The starting design is a 65-residue minibinder that lays two helices against the PRC barrel domain of ribosome maturation factor RimM from Photobacterium profundum.

Target sequence: GEEFYWRELYGMSVVTTEGYDLGKVTDILETGSNDVLVVKANLKDAFGQKERLIPFLDEQVIKSIDRTAQRIEVDWDPGF

Starting design: GVDEEAERAMERYKRAARNVLRRKKKRGGGKELSPEDERALRELLQAFHDIEIALVRRKLARAAQ

Backbone model:
């Protein structure tokens, strides 16, 4: 992504609605339709993931973006 | 059941998204899309549709319990 909005998402923490820290945004995959957040997992991730690909589906998956806290809240299964 | 359907849709989505990401990294941004790149993108867009439906169905089924 080269658009201004995507640049401000880089480095944000991504946390599930259940409170699990999925990691930080390191890239955004632009598809021409819905974009995908590439989220690098924290070390020793409890679900064994090295990264997660979170679809940017507003309302359904992306629940909130808090620019002050630098946090994106998502409804996503951390096992995926 | 709806849980198994959602799991399969998520697996297909994960695979399709990883494929598109891999192809993007290999090609470099801004280059012409090959027919294979276009096919990978179409598969991902279909997987988006599938997970939207599967997740809604699972949510509705769980709310009815």
């Amino acid at each position: 992504g080269e658009e201004f909005y995507w640049r401000e998402l880089y480095g944000m923490s991504v946390v599930t609605t259940e409170g699990y820290d999925l990691g930080k945004v390191t890239d955004i995959l632009e598809t021409g339709s819905n974009d995908v957040l590439v989220v690098k997992a924290n070390l020793k991730d409890a679900f064994g993931q090295k990264e997660r690909l979170i679809p940017f589906l507003d309302e359904q998956v992306i629940k909130s973006i808090d620019r002050t806290a630098q946090r994106i809240e998502v409804d996503w299964d951390p096992g995926f | 059941g709806v849980d198994e359907e959602a799991e399969r849709a998520m697996e297909r989505y994960k695979r399709a998204a990883r494929n598109v990401l891999r192809r993007k990294k290999k090609r470099g941004g801004g280059k012409e899309l090959s027919p294979e790149d276009e096919r990978a993108l179409r598969e991902l867009l279909q997987a988006f549709h599938d997970i939207e439906i599967a997740l809604v169905r699972r949510k509705l089924a769980r709310a009815a319990q």

All structures and binding outcomes described here are computed, and none has been measured.

On binder helix 1, M10 and Y13 meet a hydrophobic patch formed by target L53, P55, W76 and F80, while L21 rests on target L29 and V38. On helix 2, F48 covers target N34, V36 and P55, and I51 and E52 lie against target L57. Each trial modifies the working design, the best variant so far, and is compared with it. Substitutions always refer to the binder.

## Trial 1

D3E and E52A in the binder are expected to leave affinity for the target intact. Position 3 makes no stable contact with either side chain. A52 gives up packing against target L57 and Q60 but keeps its backbone hydrogen bond to Q60, and binder F48 now reaches target L57, which may compensate. Neither substitution is kept.

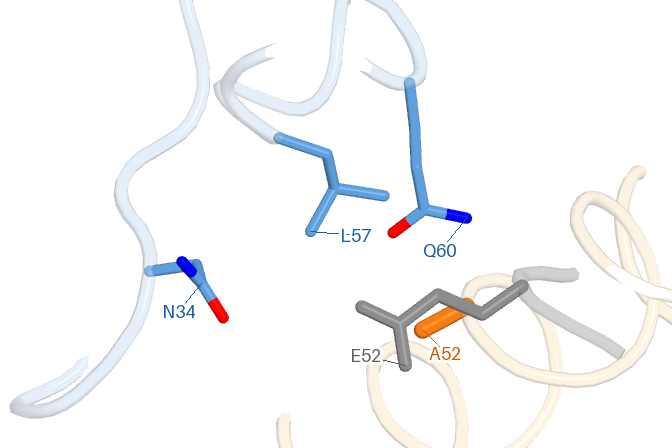
E52A beside target N34, L57 and Q60, with the old side chain in gray, the new one in orange and target residues in blue. Only one of the repeated predictions is pictured each time, with dashes for its possible hydrogen bonds; the text goes by what most predictions agree on, which may be fewer bonds.

## Trial 2

According to the prediction, E7W, M10L, E11G and E52L make the binder far worse at holding the target. The variant cannot be placed reliably, so its contacts are unknown. Three substitutions alter the stretch facing target W76 and F80, and glycine tends to destabilize helices, but no single cause can be assigned.

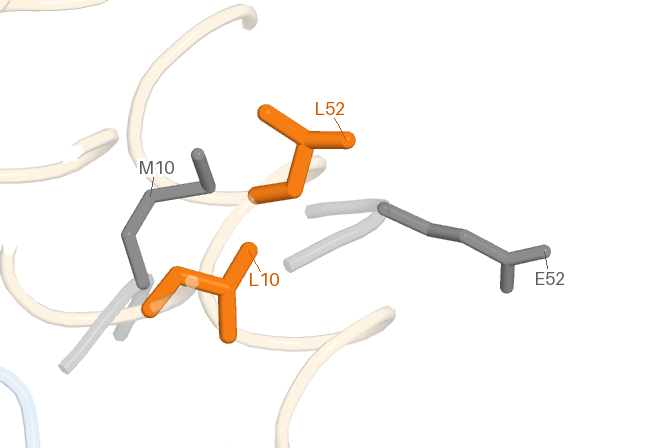
E52L and M10L, with the previous binder superimposed on the new pose.

## Trial 3

For predicted binding to the target, the combination of R18M, R22E and E52G is probably detrimental. M18 still lies on target L53, and position 22 stays out of contact. G52 loses packing against target L57 and Q60, and binder M10 leaves target W76. Since alanine was tolerated at 52, a more flexible helix is one possible explanation.

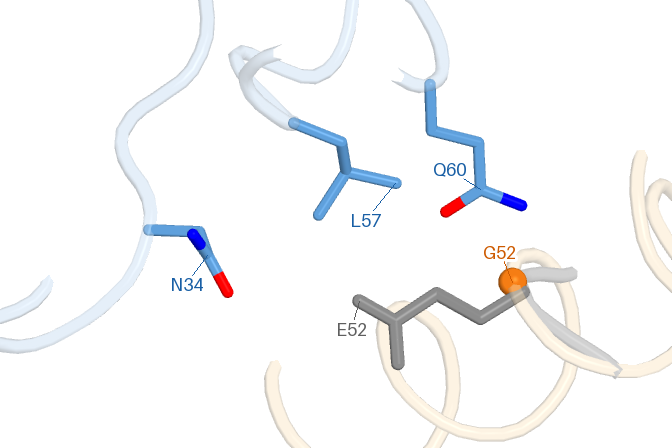
E52G with target N34, L57 and Q60.

## Trial 4

E7L, K25R and I51L in the binder are expected to raise affinity for the target. L7 packs against target F80, which the glutamate only grazed, and R25 forms a new salt bridge with target E51. L51 keeps the contacts with target P55 and L57. Nonpolar contact at one end of helix 1 and charge pairing at the other plausibly share the gain. All three substitutions enter the working design.

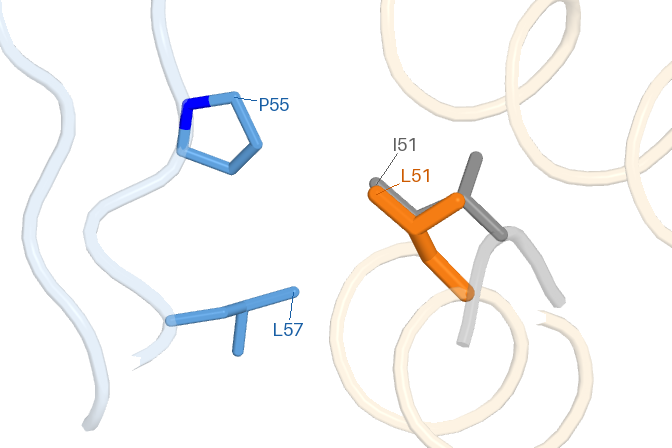
I51L with target P55 and L57.

## Trial 5

According to the prediction, Y13M, A17W and L55V make the binder much worse at holding the target. No dependable pose emerges. Y13 had covered target V36, L53, P55 and W76, and the small A17 sat directly on target L53. Losing the ring while crowding its neighbor could disrupt the center of the interface, although V55 may also contribute.

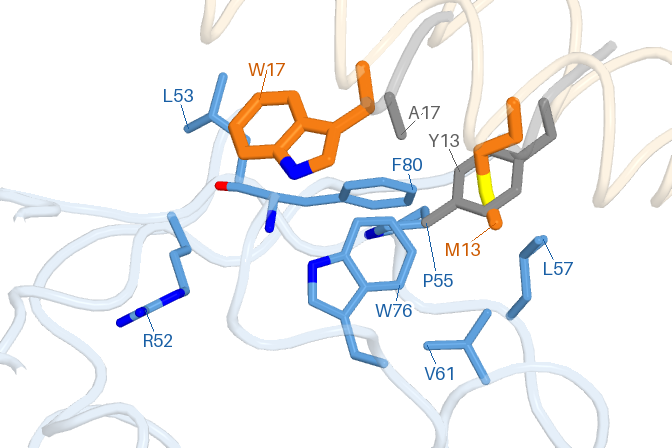
Y13M and A17W, with the previous binder overlaid on the new pose, near target L53, P55, W76 and F80.

## Trial 6

For modelled binding, R18M, K24R and K59R are together detrimental. R24 retains the salt bridge to target D27 and adds packing on target L29, and R59 pairs with target E59. However, position 18 loses target L53, and contacts with target T31, V36 and V38 are lost elsewhere. The added salt bridge apparently does not make up for the lost packing.

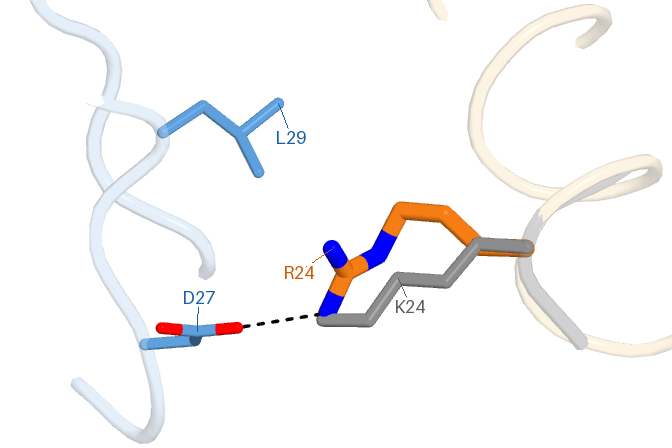
K24R near target D27 and L29, with the previous binder overlaid on the new pose.

## Trial 7

E11A, Y13F, L44F and V56I are expected to raise affinity slightly. F44 spans target L29, T31 and V36, where leucine reached only T31. F13 stays on target V36, L53 and P55 but loses target W76 and, lacking a hydroxyl, the hydrogen bond to the L53 backbone. A11 releases target F80, and I56 remains on target Q60. Broader coverage at 44 may narrowly outweigh the losses. All four are carried forward.

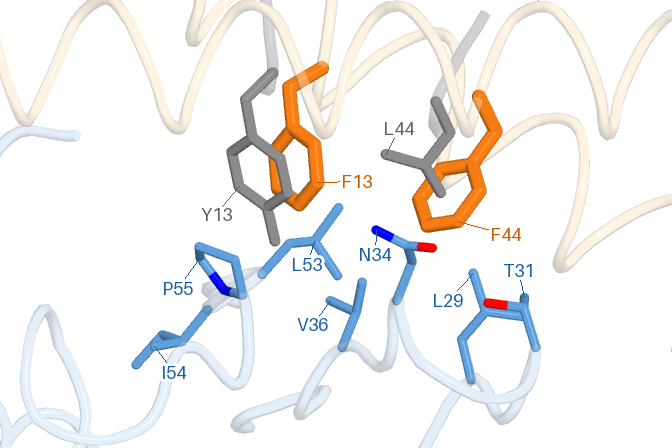
Y13F and L44F among target L29, T31, V36, L53 and P55.

## Trial 8

According to the prediction, A6I and L55E make the binder far worse at holding the target. The binder adopts a different pose, in which neither new residue makes a lasting contact. In the working design L55 lies against target F80, an aromatic surface that would suit a carboxylate poorly, but the two substitutions are not tested separately.

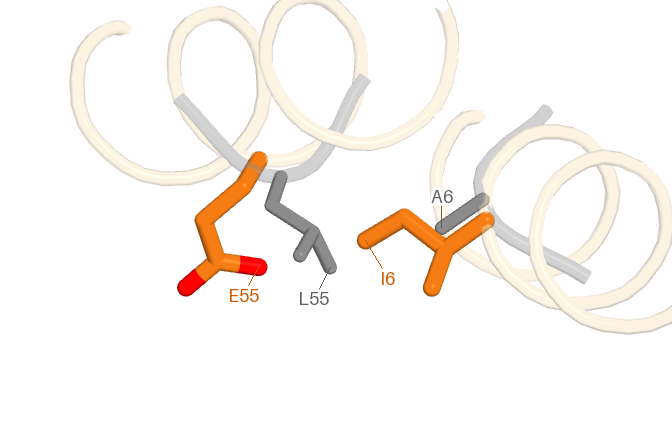
L55E and A6I, with the previous binder superimposed on the new pose.

## Trial 9

For computed binding, the set R25Y, L41S and L45Y is neutral. Y25 replaces a salt bridge to target D27 with a hydrogen bond. S41 no longer reaches target T31, but Y45 covers that residue as well as target N34, so the changes may offset one another. The working design is unchanged.

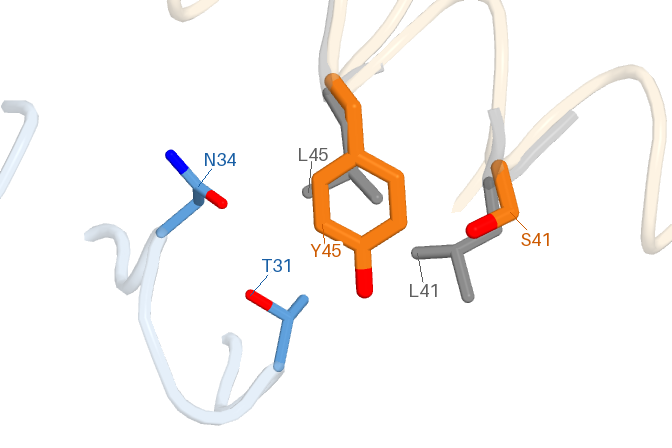
L45Y and L41S with target T31 and N34.

## Trial 10

F13L, V20W, L51F and K59E are expected to lower affinity sharply. L13 keeps target P55 but loses V36 and L53, and binder R18 loses its salt bridge to target E51. W20 stays on target L29, F51 packs against target P55, L57 and W76, and E59 removes a like-charge approach to target K63. A decline despite these additions suggests that the ring at 13 matters, without isolating it.

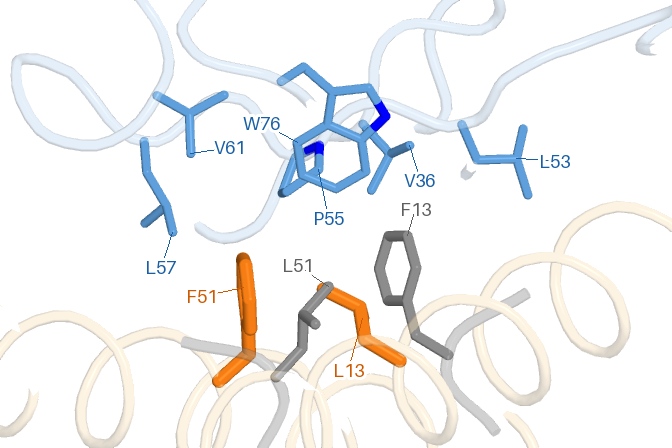
L51F and F13L among target V36, L53, P55, L57 and W76.

## Trial 11

According to the prediction, R22D and L45N make the binder better at holding the target. Leucine merely rested against target N34, whereas N45 hydrogen-bonds to it, a natural pairing of two amides. Binder F13 also regains target W76. D22 has no stable contact, though an indirect effect cannot be excluded. Both substitutions join the working design.

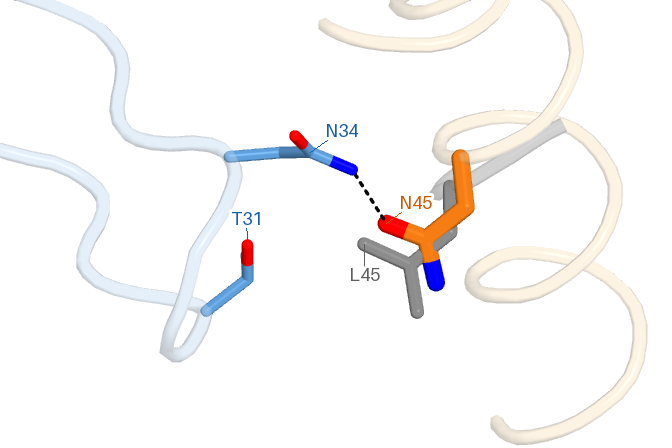
L45N with target T31 and N34.

## Trial 12

For predicted binding, F44H with F48Y is neutral. H44 trades packing on target N34 and V36 for hydrogen bonds to target T31 and the N34 backbone. Y48 preserves the ring's contacts and bonds to the backbone of target D35 and F56. The new bonds may only repay the cost of stripping water from polar groups. Neither substitution is retained.

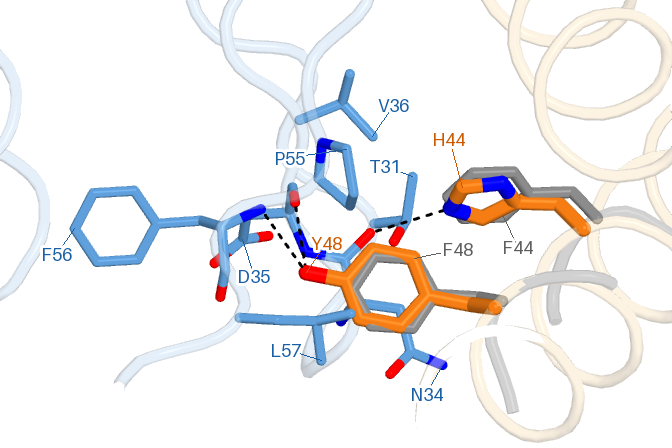
F48Y and F44H with target T31, N34, D35, P55 and F56.

## Trial 13

G1S, K14Q, V20I and H49E are expected to leave affinity about where it is. Q14 hydrogen-bonds to the backbone of target L53 and E49 to target N34, while I20 stays on target L29 and S1 remains free. Binder M10 and F13 lose target W76 and L53, respectively, perhaps cancelling the polar gains. The working design stands.

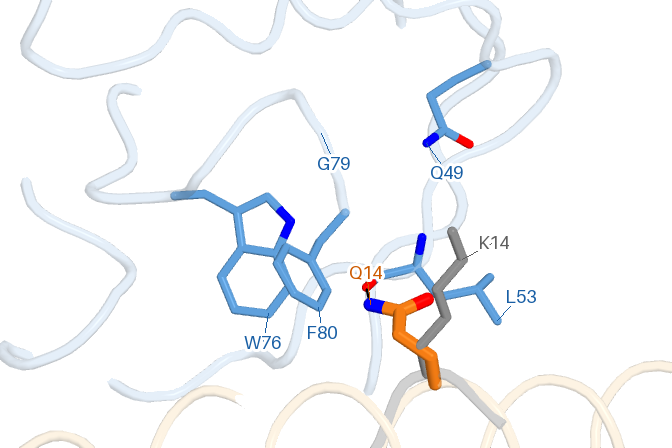
K14Q with target Q49, L53, W76, G79 and F80.

## Trial 14

According to the prediction, F13Y, F48W and E52F make the binder slightly worse at holding the target. Y13 restores the hydrogen bond to the backbone of target L53, W48 bonds to target N34 and extends onto D35 and F56, and F52 reaches target Q60 as binder I56 leaves it. These mostly richer contacts do not explain the small decline.

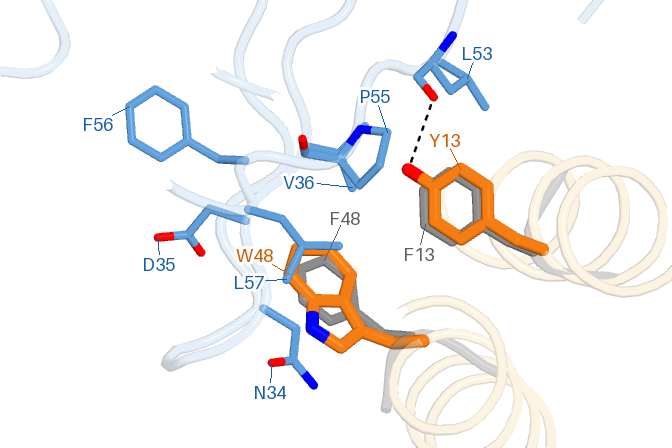
F48W and F13Y with target N34, D35, L53, P55 and F56.

## Trial 15

For modelled binding, K14N, K26A and K59R are neutral. Position 14 remains at the margin of the interface and position 26 outside it. R59 forms a salt bridge with target E59 but also approaches target K63, so attraction and repulsion may balance. None is carried forward.

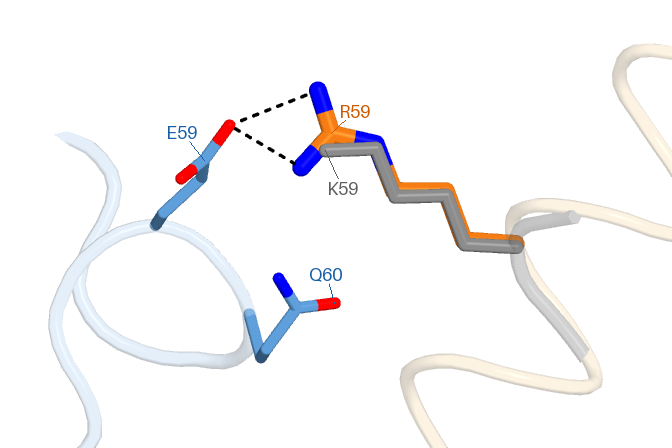
K59R with target E59 and Q60.

## Trial 16

A11R, E38I, F44H and N45Q are expected to leave affinity intact. R11 lies against target F80, I38 makes no stable contact, and H44 again hydrogen-bonds to target T31 and the N34 backbone. Q45 touches target N34 without the bond that asparagine made. Gains and losses appear to even out, and the set is not adopted.

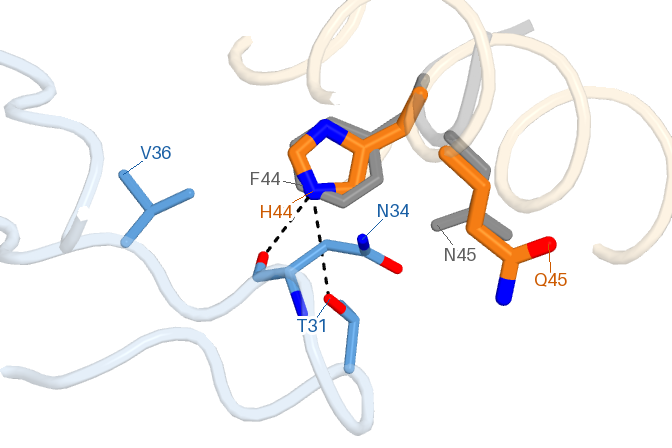
F44H and N45Q with target T31, N34 and V36.

## Trial 17

According to the prediction, G1S, K14N and G30R make the binder no better or worse at holding the target. Positions 1 and 30 lie in loops without stable target contacts, and N14 only brushes target L53 and F80, much as lysine did. This is consistent with a peripheral role for all three, and the working design is retained.

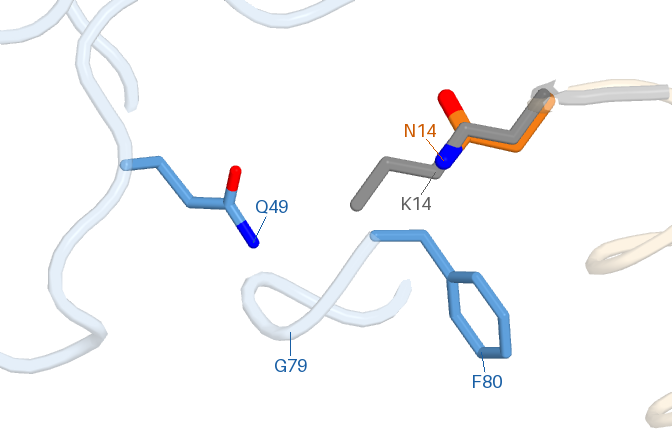
K14N with target Q49, G79 and F80.

## Trial 18

For predicted binding, F13V, A17I, R18F and L21M are together strongly detrimental. The pose shifts, and positions 13, 18 and 21 all lose their hold on the target. I17 moves from target L53 to L29 and V36, and both salt bridges to target E51 disappear. A smaller residue at 13 beside a larger one at 17 may prevent helix 1 from seating as before.

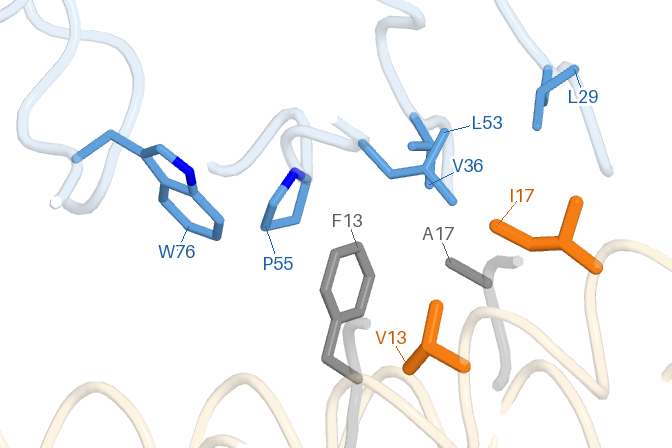
F13V and A17I among target L29, V36, L53, P55 and W76.

## Final design

The best design overall is that of trial 11, which is predicted to bind far better than the start. It carries E7L, A in place of E11, Y13F, R22D, K25R, L44F, L45N, I51L and V56I.

Final sequence: GVDEEALRAMARFKRAARNVLDRKRKRGGGKELSPEDERALREFNQAFHDLEIALIRRKLARAAQ

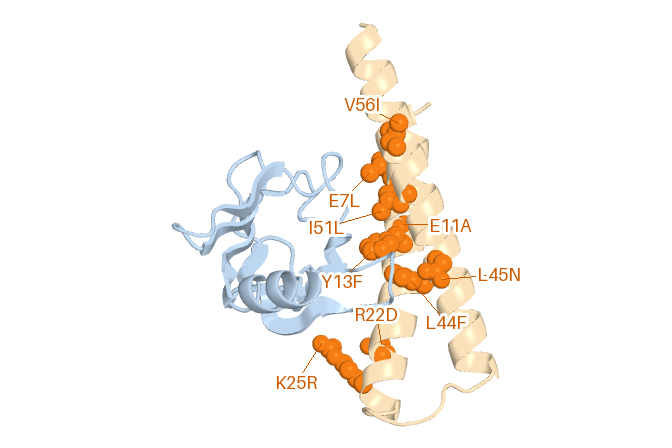
The final complex, with the target in pale blue, the binder in pale orange and side chains that differ from the start as orange spheres.

On helix 1, the predictions favor a nonpolar face built around an aromatic residue at 13, which covers target V36, L53, P55 and W76. Binder L7 and M10 extend this face to target F80, a small A17 fits against target L53, and V20 and L21 meet target L29 and V38. Arginines at 18 and 25 complement target E51.

On helix 2, they favor rings at 44 and 48, over target T31, N34, V36, P55 and L57. Phenylalanine serves at both, and the histidine and tyrosine pair does about as well. The best design also offers target N34 a hydrogen-bonding partner in N45, and keeps aliphatic side chains at 41, 51, 55 and 56.

The predictions disfavor variants that remove the ring at 13, enlarge 17, put glycine within a helix or place glutamate at 55, although each of these changes comes with other substitutions. Changes away from the interface and additional hydrogen bonds or salt bridges offer little predicted benefit unless the central hydrophobic packing is preserved, and even then they are often neutral.